Interviewer: The target is an antibiotic biosynthesis monooxygenase from Bacillales: MFVKVYQYHIRPESEQELLHIQQKAGGIYRNYIEVQTTFLQNKEDKTLWTEISSFQSEEDYHKLLPLINKDPRIQDLYRRFEFLLISGIKEESYYKKDENQGGAKSD

The starting binder is an antibody Fv: VH: QVQLVQSGAEVKKPGASVKVSCKASGYTSTFVFIHWVRQAPGQGLEWMGRIYFSMGFPKYAPRLQDRVTMTRDTSTSTVYMELSSLRSEDTAVYYCARNESADGFDYWGQGTTVTVSS VL: DVVMTQSPLSLPVTLGQPASISCKSSQSLVDSDGNTFLHWFQQRPGQSPRRLIYKVSNRASGVPDRFSGSGSGTDFTLKISRVEAEDVGVYYCMQLMQFPLTFGQGTRLEIK

Computed backbone of the complex, before any changes:
Amino acid sequence: MFVKVYQYHIRPESEQELLHIQQKAGGIYRNYIEVQTTFLQNKEDKTLWTEISSFQSEEDYHKLLPLINKDPRIQDLYRRFEFLLISGIKEESYYKKDENQGGAKSD
Amino acid sequence: QVQLVQSGAEVKKPGASVKVSCKASGYTSTFVFIHWVRQAPGQGLEWMGRIYFSMGFPKYAPRLQDRVTMTRDTSTSTVYMELSSLRSEDTAVYYCARNESADGFDYWGQGTTVTVSS
Amino acid sequence: DVVMTQSPLSLPVTLGQPASISCKSSQSLVDSDGNTFLHWFQQRPGQSPRRLIYKVSNRASGVPDRFSGSGSGTDFTLKISRVEAEDVGVYYCMQLMQFPLTFGQGTRLEIK
Repeated sequence: MFVKVYQYHIRPESEQELLHIQQKAGGIYRNYIEVQTTFLQNKEDKTLWTEISSFQSEEDYHKLLPLINKDPRIQDLYRRFEFLLISGIKEESYYKKDENQGGAKSD
Repeated sequence: QVQLVQSGAEVKKPGASVKVSCKASGYTSTFVFIHWVRQAPGQGLEWMGRIYFSMGFPKYAPRLQDRVTMTRDTSTSTVYMELSSLRSEDTAVYYCARNESADGFDYWGQGTTVTVSS
Repeated sequence: DVVMTQSPLSLPVTLGQPASISCKSSQSLVDSDGNTFLHWFQQRPGQSPRRLIYKVSNRASGVPDRFSGSGSGTDFTLKISRVEAEDVGVYYCMQLMQFPLTFGQGTRLEIK
């Protein structure tokens, strides 16, 4: 499982607009690719958000992401998101590891 | 009542830098964008960029991004715009403007004249 | 960049007569929820710009009701129903749909 983690700051008054944008974007993404996304607001700093997206396949992510990014609805939602930002976007990529991967697995 | 007060007029030579200040008075909210807009003599308006006052995070117009720096000082409620490697075409009145909401640009500074001449 | 094109660039008007200013954008200014990000500014001689109309048709506080805005998509109009001497100045449209923010060239309104 391939995981993308994004971290960014949003204007304090824009929480509802952020969630609206992300809900619509998530719906559009799922027309193209299997993805699960979690949005976390930092407990101490309400402007700080962490977005965690899990994809079944890194190959599918790289193949399908260019098509998603050309979708006019995604382009519009990204422009709206960009206006909410009060920081840069920190991005990191991960491979999910199961704690059982180090041993033989019975059914 | 919110008022944006800018620093005084500047005369500079080509190749120098200029730093213009914009101070908010009457209200000191930190949850605002301050934009910079310039106007060459007899010309229209050009957006230069914005800075979010609370975080100090700037966004620059691509045409100017290599020469412009925007900063802020929270203790004095002041933002700064610095333009380097000045050219005669940078002669303009420089305005700051506040954007508190998406409906934006509700308050403007009085303008700062910058003259670049040899 | 979104190009904003105003017409006319110079607008001589007789006192008490109507005036109309056109602004066209090179791209739609409407987002996926139907909000339109087009503003109008007035700059009187020797003064800073002031916001006149926001989001196409909403008058800013203190703006007389003789000013009105209309339009959709890429075509927008500012109207003054009866021009007064204090209306002399330059009028700008501006888009807030995407970065960089961009203005029209300006329309100089003069009393003839």

What is the site like?

Designer: It spans helices rich in charged side chains and the loops beside them. All structures and outcomes here are computed predictions, plausible but unconfirmed by measurement. Binder residues carry HC or LC, for heavy or light chain, and the rest are the target's. Numbering is sequential along each chain.

Interviewer: Would HC M55Q + LC S32Q count as affinity-maturing?

Designer: No, predicted affinity erodes. In the baseline, HC Met55 rests against His9 and Ile86, while LC Ser32 hydrogen-bonds to Asp76 and Arg80. The candidate cannot be placed reliably, and neither mutation can be blamed alone.

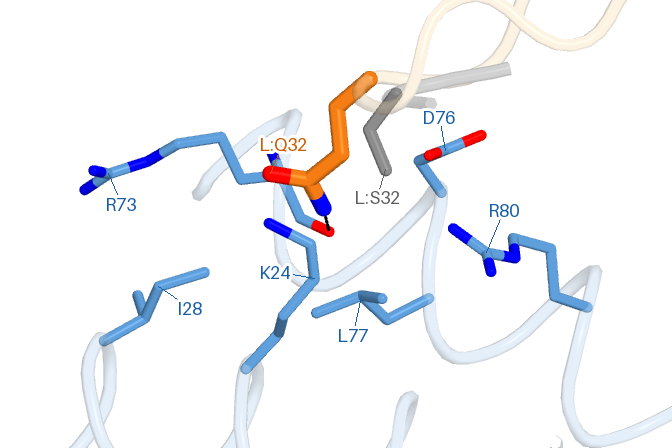
LC S32Q near target Asp76 and Arg80, with the old side chain gray, the new one orange and target residues blue. Dashes in these pictures mark polar contacts in a single prediction; some don't hold up in repeat predictions, and the text doesn't count them.

Interviewer: What's HC K59N + LC D31K likely to do to binding?

Designer: The prediction is that it diminishes. HC Lys59 forms a salt bridge with Glu82, and LC Asp31 with Arg80. Neutralizing one binder charge and reversing the other plausibly spoils both pairings, though the new pose is uncertain.

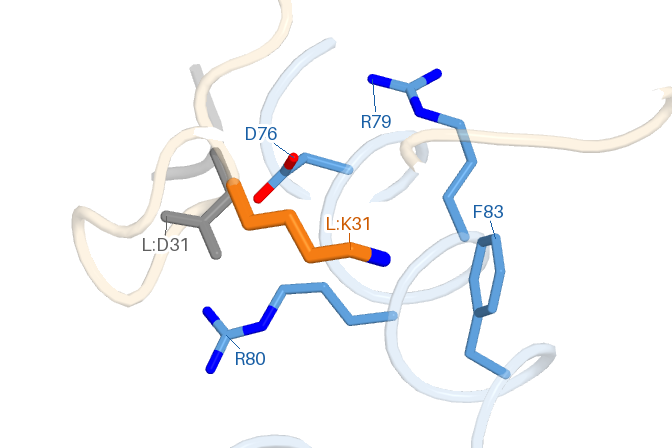
LC D31K laid onto the earlier pose, near target Asp76, Arg79 and Arg80.

Interviewer: Tell me plainly whether HC F57Y + HC A102R helps or harms.

Designer: It helps predicted binding, and becomes the baseline. HC Tyr57 keeps the ring's packing along Ile86, Ser87 and Gly88. HC Arg102 reaches Phe83, where alanine has no lasting contact, and LC Leu96 now meets Phe83 too. Covering that hydrophobic ring may help, but the mutations share the credit.

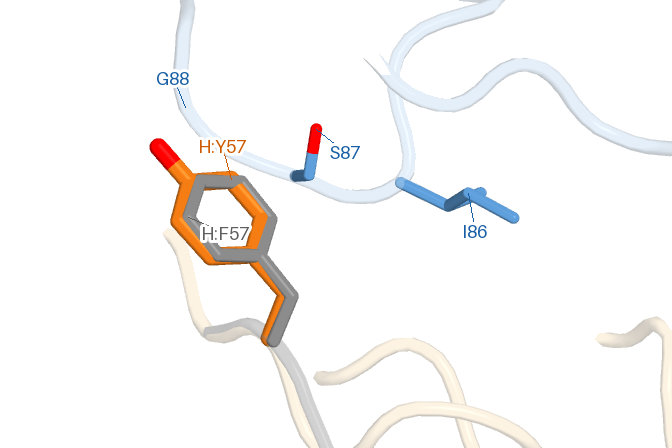
HC F57Y beside target Ile86, Ser87 and Gly88.

Interviewer: Does HC N99G + HC E100L affect binding?

Designer: It seems to: modelled binding improves, and both carry forward. HC position 99 has no stable contact either way, and HC Leu100 keeps the backbone hydrogen bond to Arg11. The contacts don't explain the gain.

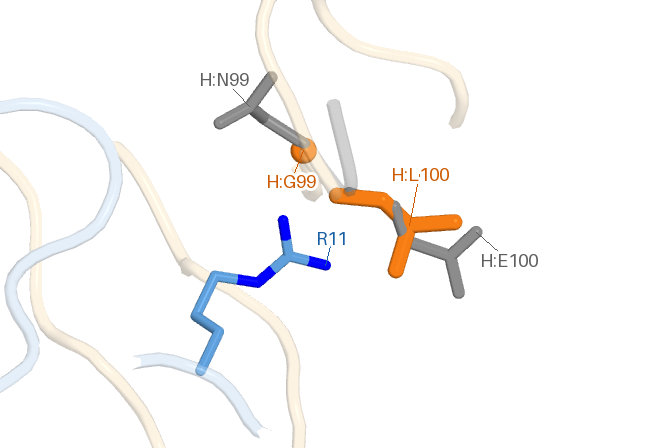
HC N99G + HC E100L with target Arg11.

Interviewer: Would HC S29L mature affinity?

Designer: No, predicted affinity stays flat. Neither side chain steadily engages the target from this CDR-H1 position, and serine stays.

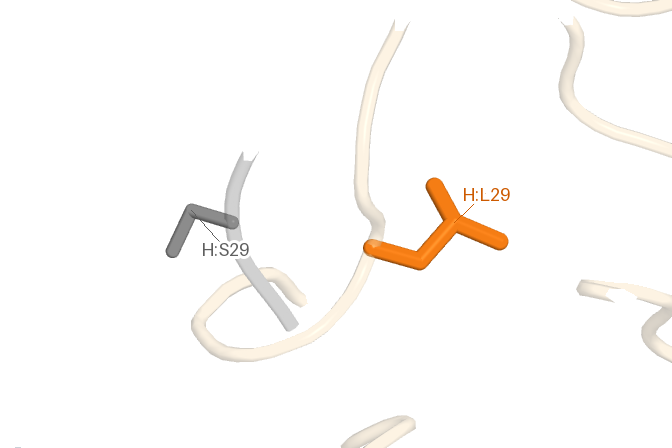
HC S29L, with the old binder laid onto the new pose and no target residue close enough to draw.

Interviewer: What's HC M55S likely to do?

Designer: It is expected to enhance binding, and joins the baseline. Methionine's packing against His9 and Ile86 gives way to a hydrogen bond from serine to the Ile86 backbone. HC Phe33 also loses contact with Ile86. A short polar side chain meeting the loop's backbone apparently outweighs those losses.

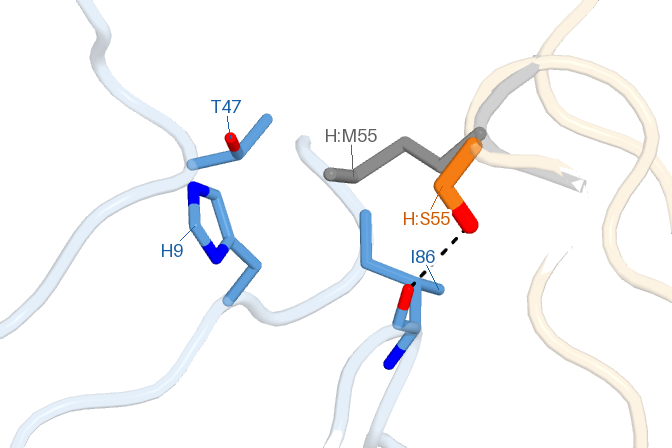
HC M55S near target His9, Thr47 and Ile86.

Interviewer: Plainly, does HC F33Y help or harm?

Designer: It harms predicted binding. The ring still lies against Arg11, and tyrosine adds hydrogen bonds to the backbone of Phe83 and Leu85, so the contacts don't account for it. Perhaps taking the hydroxyl out of water costs more than those bonds repay.

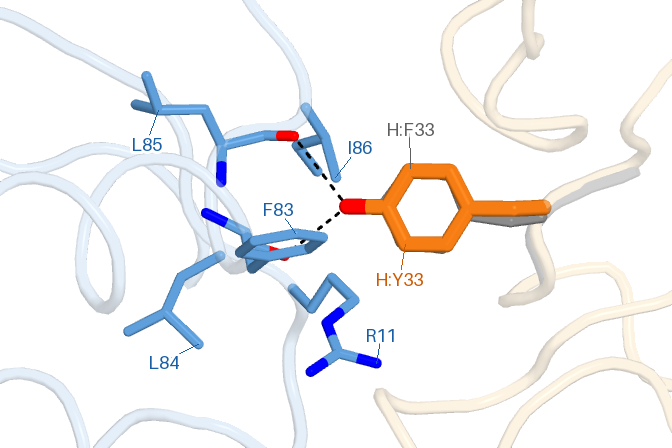
HC F33Y near target Arg11, Phe83 and Leu85.

Interviewer: Does HC S29L affect binding on the current baseline?

Designer: It doesn't appear to in the predictions. Leucine, like serine, finds no lasting partner on the target, and isn't kept.

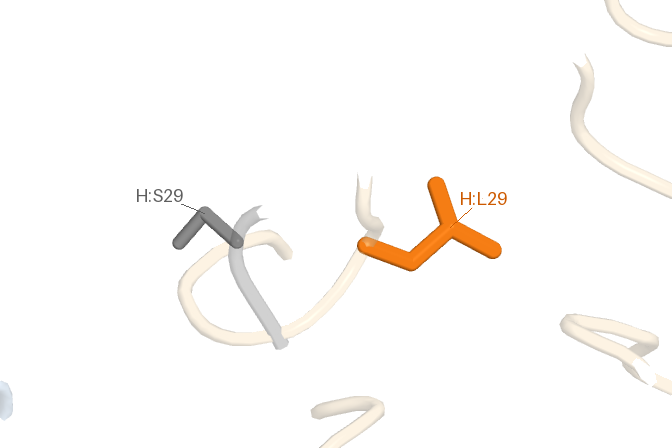
HC S29L, with the old binder overlaid on the new pose and no target residue within drawing range.

Interviewer: Would LC D31H be an affinity-maturing change?

Designer: No, computed affinity erodes sharply. Aspartate nestles against Arg80 and pairs with its charge, whereas the histidine candidate has no trustworthy pose. As with lysine earlier, the missing negative charge is a plausible cause.

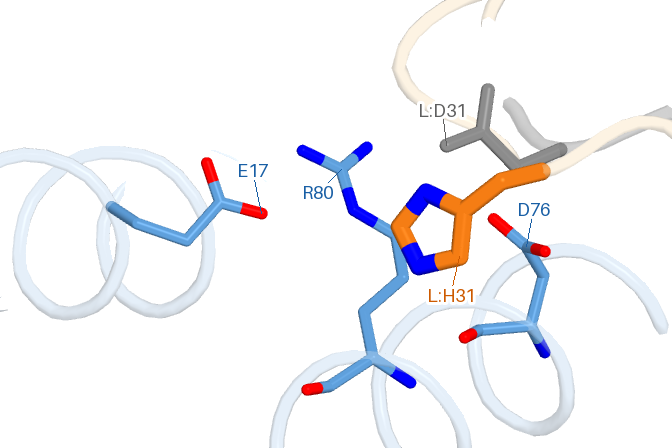
LC D31H laid onto the earlier pose, near target Glu17, Asp76 and Arg80.

Interviewer: What's HC Y52Q likely to do to binding?

Designer: Diminish it, by prediction. Both tyrosine and glutamine touch Ile86, so no lost partner explains it. A broad, rigid ring may suit that hydrophobic side chain better than a flexible amide.

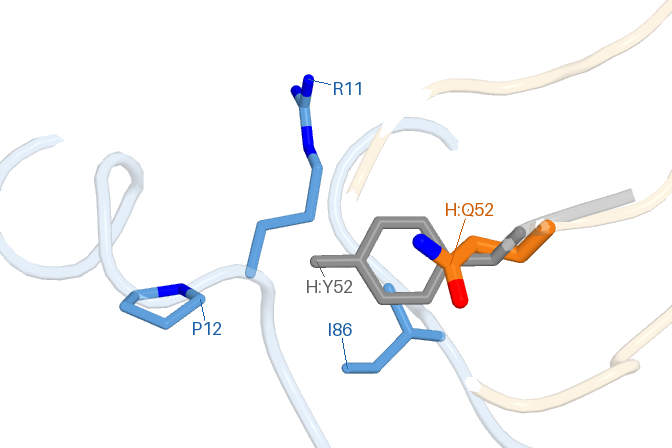
HC Y52Q near target Arg11, Pro12 and Ile86.

Interviewer: Tell me whether LC D33Y + LC F99Y helps or harms.

Designer: It harms modelled binding badly, leaving no dependable pose. LC Asp33 hydrogen-bonds to His20 and forms salt bridges with Lys24 and Arg80, while LC Phe99 leans on Glu82 and Phe83. I suspect the lost charge, but this pair doesn't isolate it.

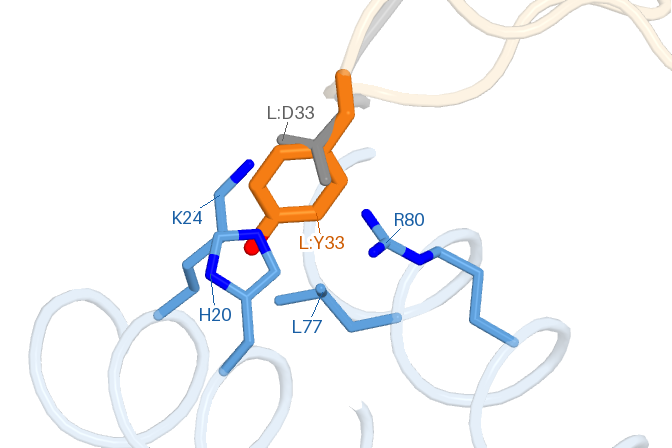
LC D33Y laid onto the earlier pose, near target His20, Lys24 and Arg80.

Interviewer: Does HC F31K affect binding?

Designer: It seems to: predicted binding improves, giving a new baseline. Phenylalanine sits against Pro12, while lysine only grazes Arg11, Pro12 and Glu13. A positive charge near Glu13 may suit this edge, but no salt bridge appears, so that remains a guess.

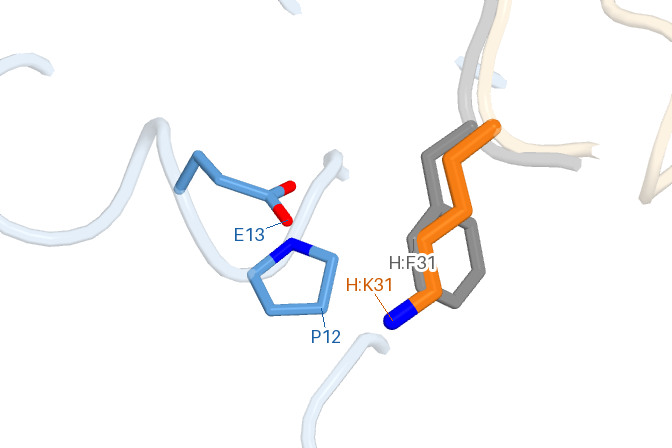
HC F31K beside target Pro12 and Glu13.

Interviewer: Would LC D33L mature affinity?

Designer: No, expected affinity erodes. Leucine meets Gln16 and Glu17 instead of His20, Lys24 and Arg80. Its neighbors suffer too: LC Asp31 loses Arg80 and approaches the like-charged Glu17, and LC Ser32 loses its backbone bond to Asp76. New contacts, including a salt bridge from HC Arg102 to Glu17, apparently don't compensate.

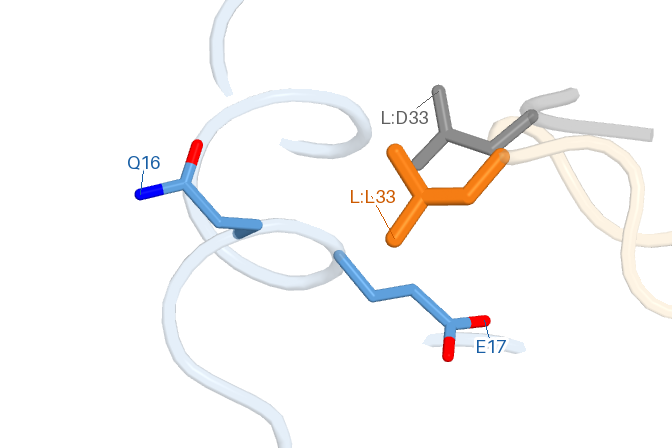
LC D33L near target Gln16 and Glu17, with the old binder laid onto the new pose.

Interviewer: What's HC Y57F + HC R102A likely to do?

Designer: It is predicted to diminish binding greatly. This reverses the earlier pair. Phenylalanine keeps the loop packing, but alanine gives up Phe83. HC Tyr52 also loses its current contact with Arg11, and LC Ser32 a hydrogen bond to Asp76. The pair seems valuable even though HC Arg102 lies near the like-charged Arg80.

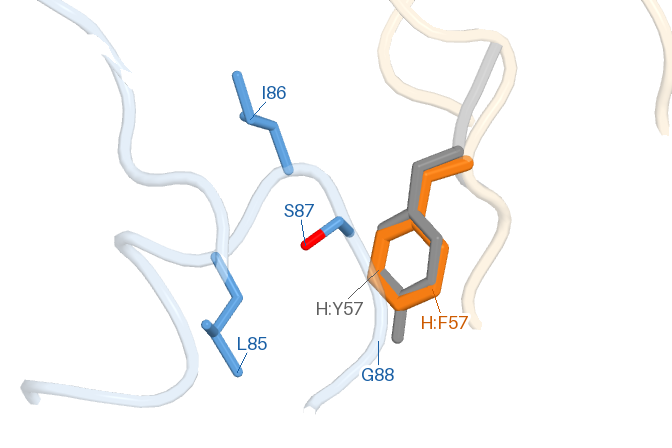
HC Y57F beside target Leu85, Ile86, Ser87 and Gly88.

Interviewer: Does HC Y52R + LC M97D help or harm?

Designer: It harms predicted binding severely, and the candidate's placement is unresolved. HC Tyr52 lies against Arg11 and Ile86, while LC Met97 only brushes Asp76, Arg79 and Phe83. The new arginine might repel Arg11, and the aspartate Asp76, but their effects can't be separated.

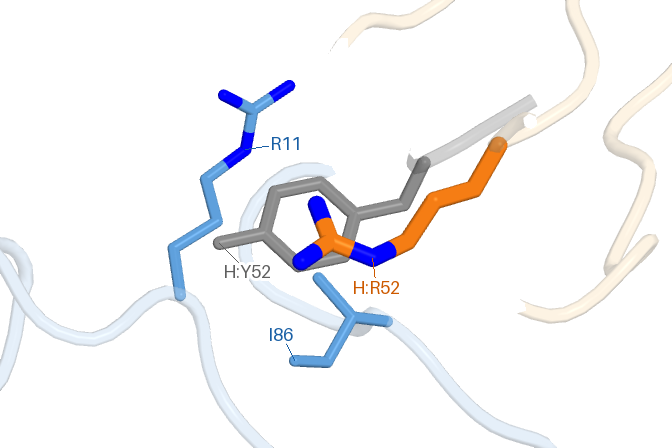
HC Y52R near target Arg11 and Ile86.

Interviewer: Tell me whether LC D33E affects binding.

Designer: It seems to: computed binding weakens. Glutamate keeps the charge, yet touches Gln16 in place of aspartate's partners. LC Ser32 loses its bonds to Asp76, and LC Asp31 nears Glu17. Side-chain length therefore seems to matter as well as charge.

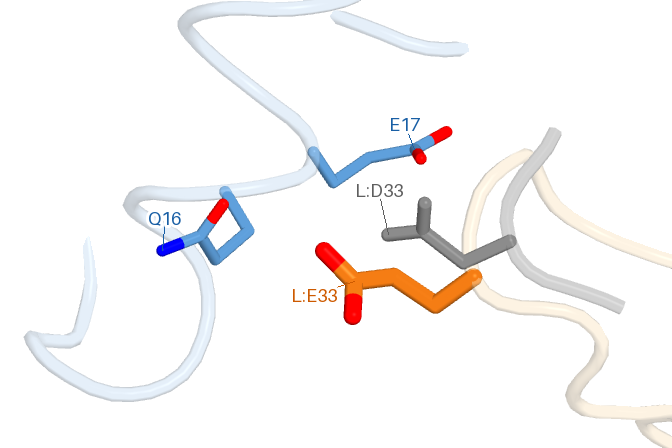
LC D33E near target Gln16 and Glu17, with the old binder laid onto the new pose.

Interviewer: Would HC Y52L count as affinity-maturing?

Designer: No, predicted affinity falls steeply. Leucine retains Ile86 but loses Arg11, and HC Arg50 loses its hydrogen bond to the Phe83 backbone. Hydrophobicity alone seems insufficient. Glutamine, arginine and leucine all lack the aromatic face that can lie against an arginine.

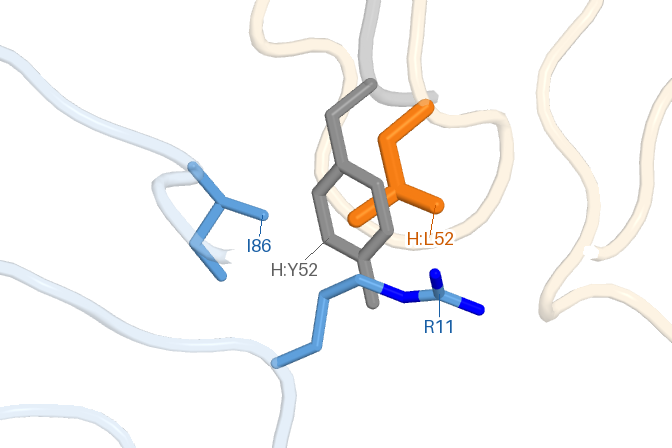
HC Y52L near target Arg11 and Ile86.

Interviewer: What's LC D33F likely to do to binding?

Designer: Diminish it greatly, the prediction says, with no credible pose. A bulky, uncharged ring cannot reproduce aspartate's polar bonds to His20, Lys24 and Arg80. Every replacement here is consistent with a need for a short acid.

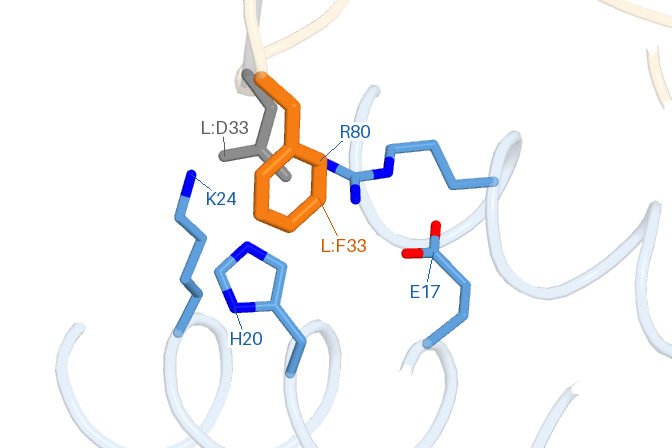
LC D33F laid onto the earlier pose, near target Glu17, His20, Lys24 and Arg80.

Interviewer: Which design is best overall?

Designer: The one carrying HC F31K + M55S + F57Y + N99G + E100L + A102R, with LC unchanged. Its predicted binding is far better than the starting design's, with moderate confidence in the interface. Its sequence is: VH: QVQLVQSGAEVKKPGASVKVSCKASGYTSTKVFIHWVRQAPGQGLEWMGRIYFSSGYPKYAPRLQDRVTMTRDTSTSTVYMELSSLRSEDTAVYYCARGLSRDGFDYWGQGTTVTVSS VL: DVVMTQSPLSLPVTLGQPASISCKSSQSLVDSDGNTFLHWFQQRPGQSPRRLIYKVSNRASGVPDRFSGSGSGTDFTLKISRVEAEDVGVYYCMQLMQFPLTFGQGTRLEIK

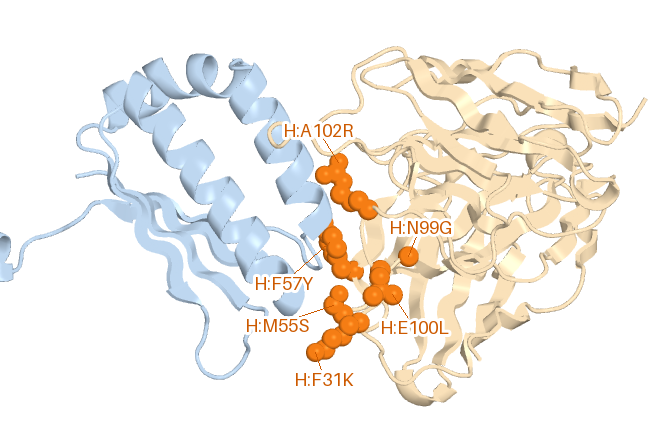
The whole final complex, with the target pale blue, the binder pale orange and side chains that differ from the start as orange spheres.

Interviewer: So what does this target want from a binder?

Designer: On the helices, the predictions favor short polar side chains: LC Asp31 for Arg80, LC Ser32 for Asp76 and Arg80, and LC Asp33 for His20, Lys24 and Arg80. HC Lys59 pairs with Glu82, while HC Arg102, LC Leu96, LC Phe99 and LC Leu101 surround Phe83.

At the loops, they favor rings, with HC Phe33 and HC Tyr52 against Arg11 and HC Tyr57 along Ile86 to Gly88. Small HC Ser55 bonds to the Ile86 backbone, and HC Leu100 holds Arg11 through its own backbone.

They disfavor removing either of those aspartates, lengthening LC Asp33 even with its charge intact, replacing the HC Tyr52 ring, or adding a hydroxyl to HC Phe33.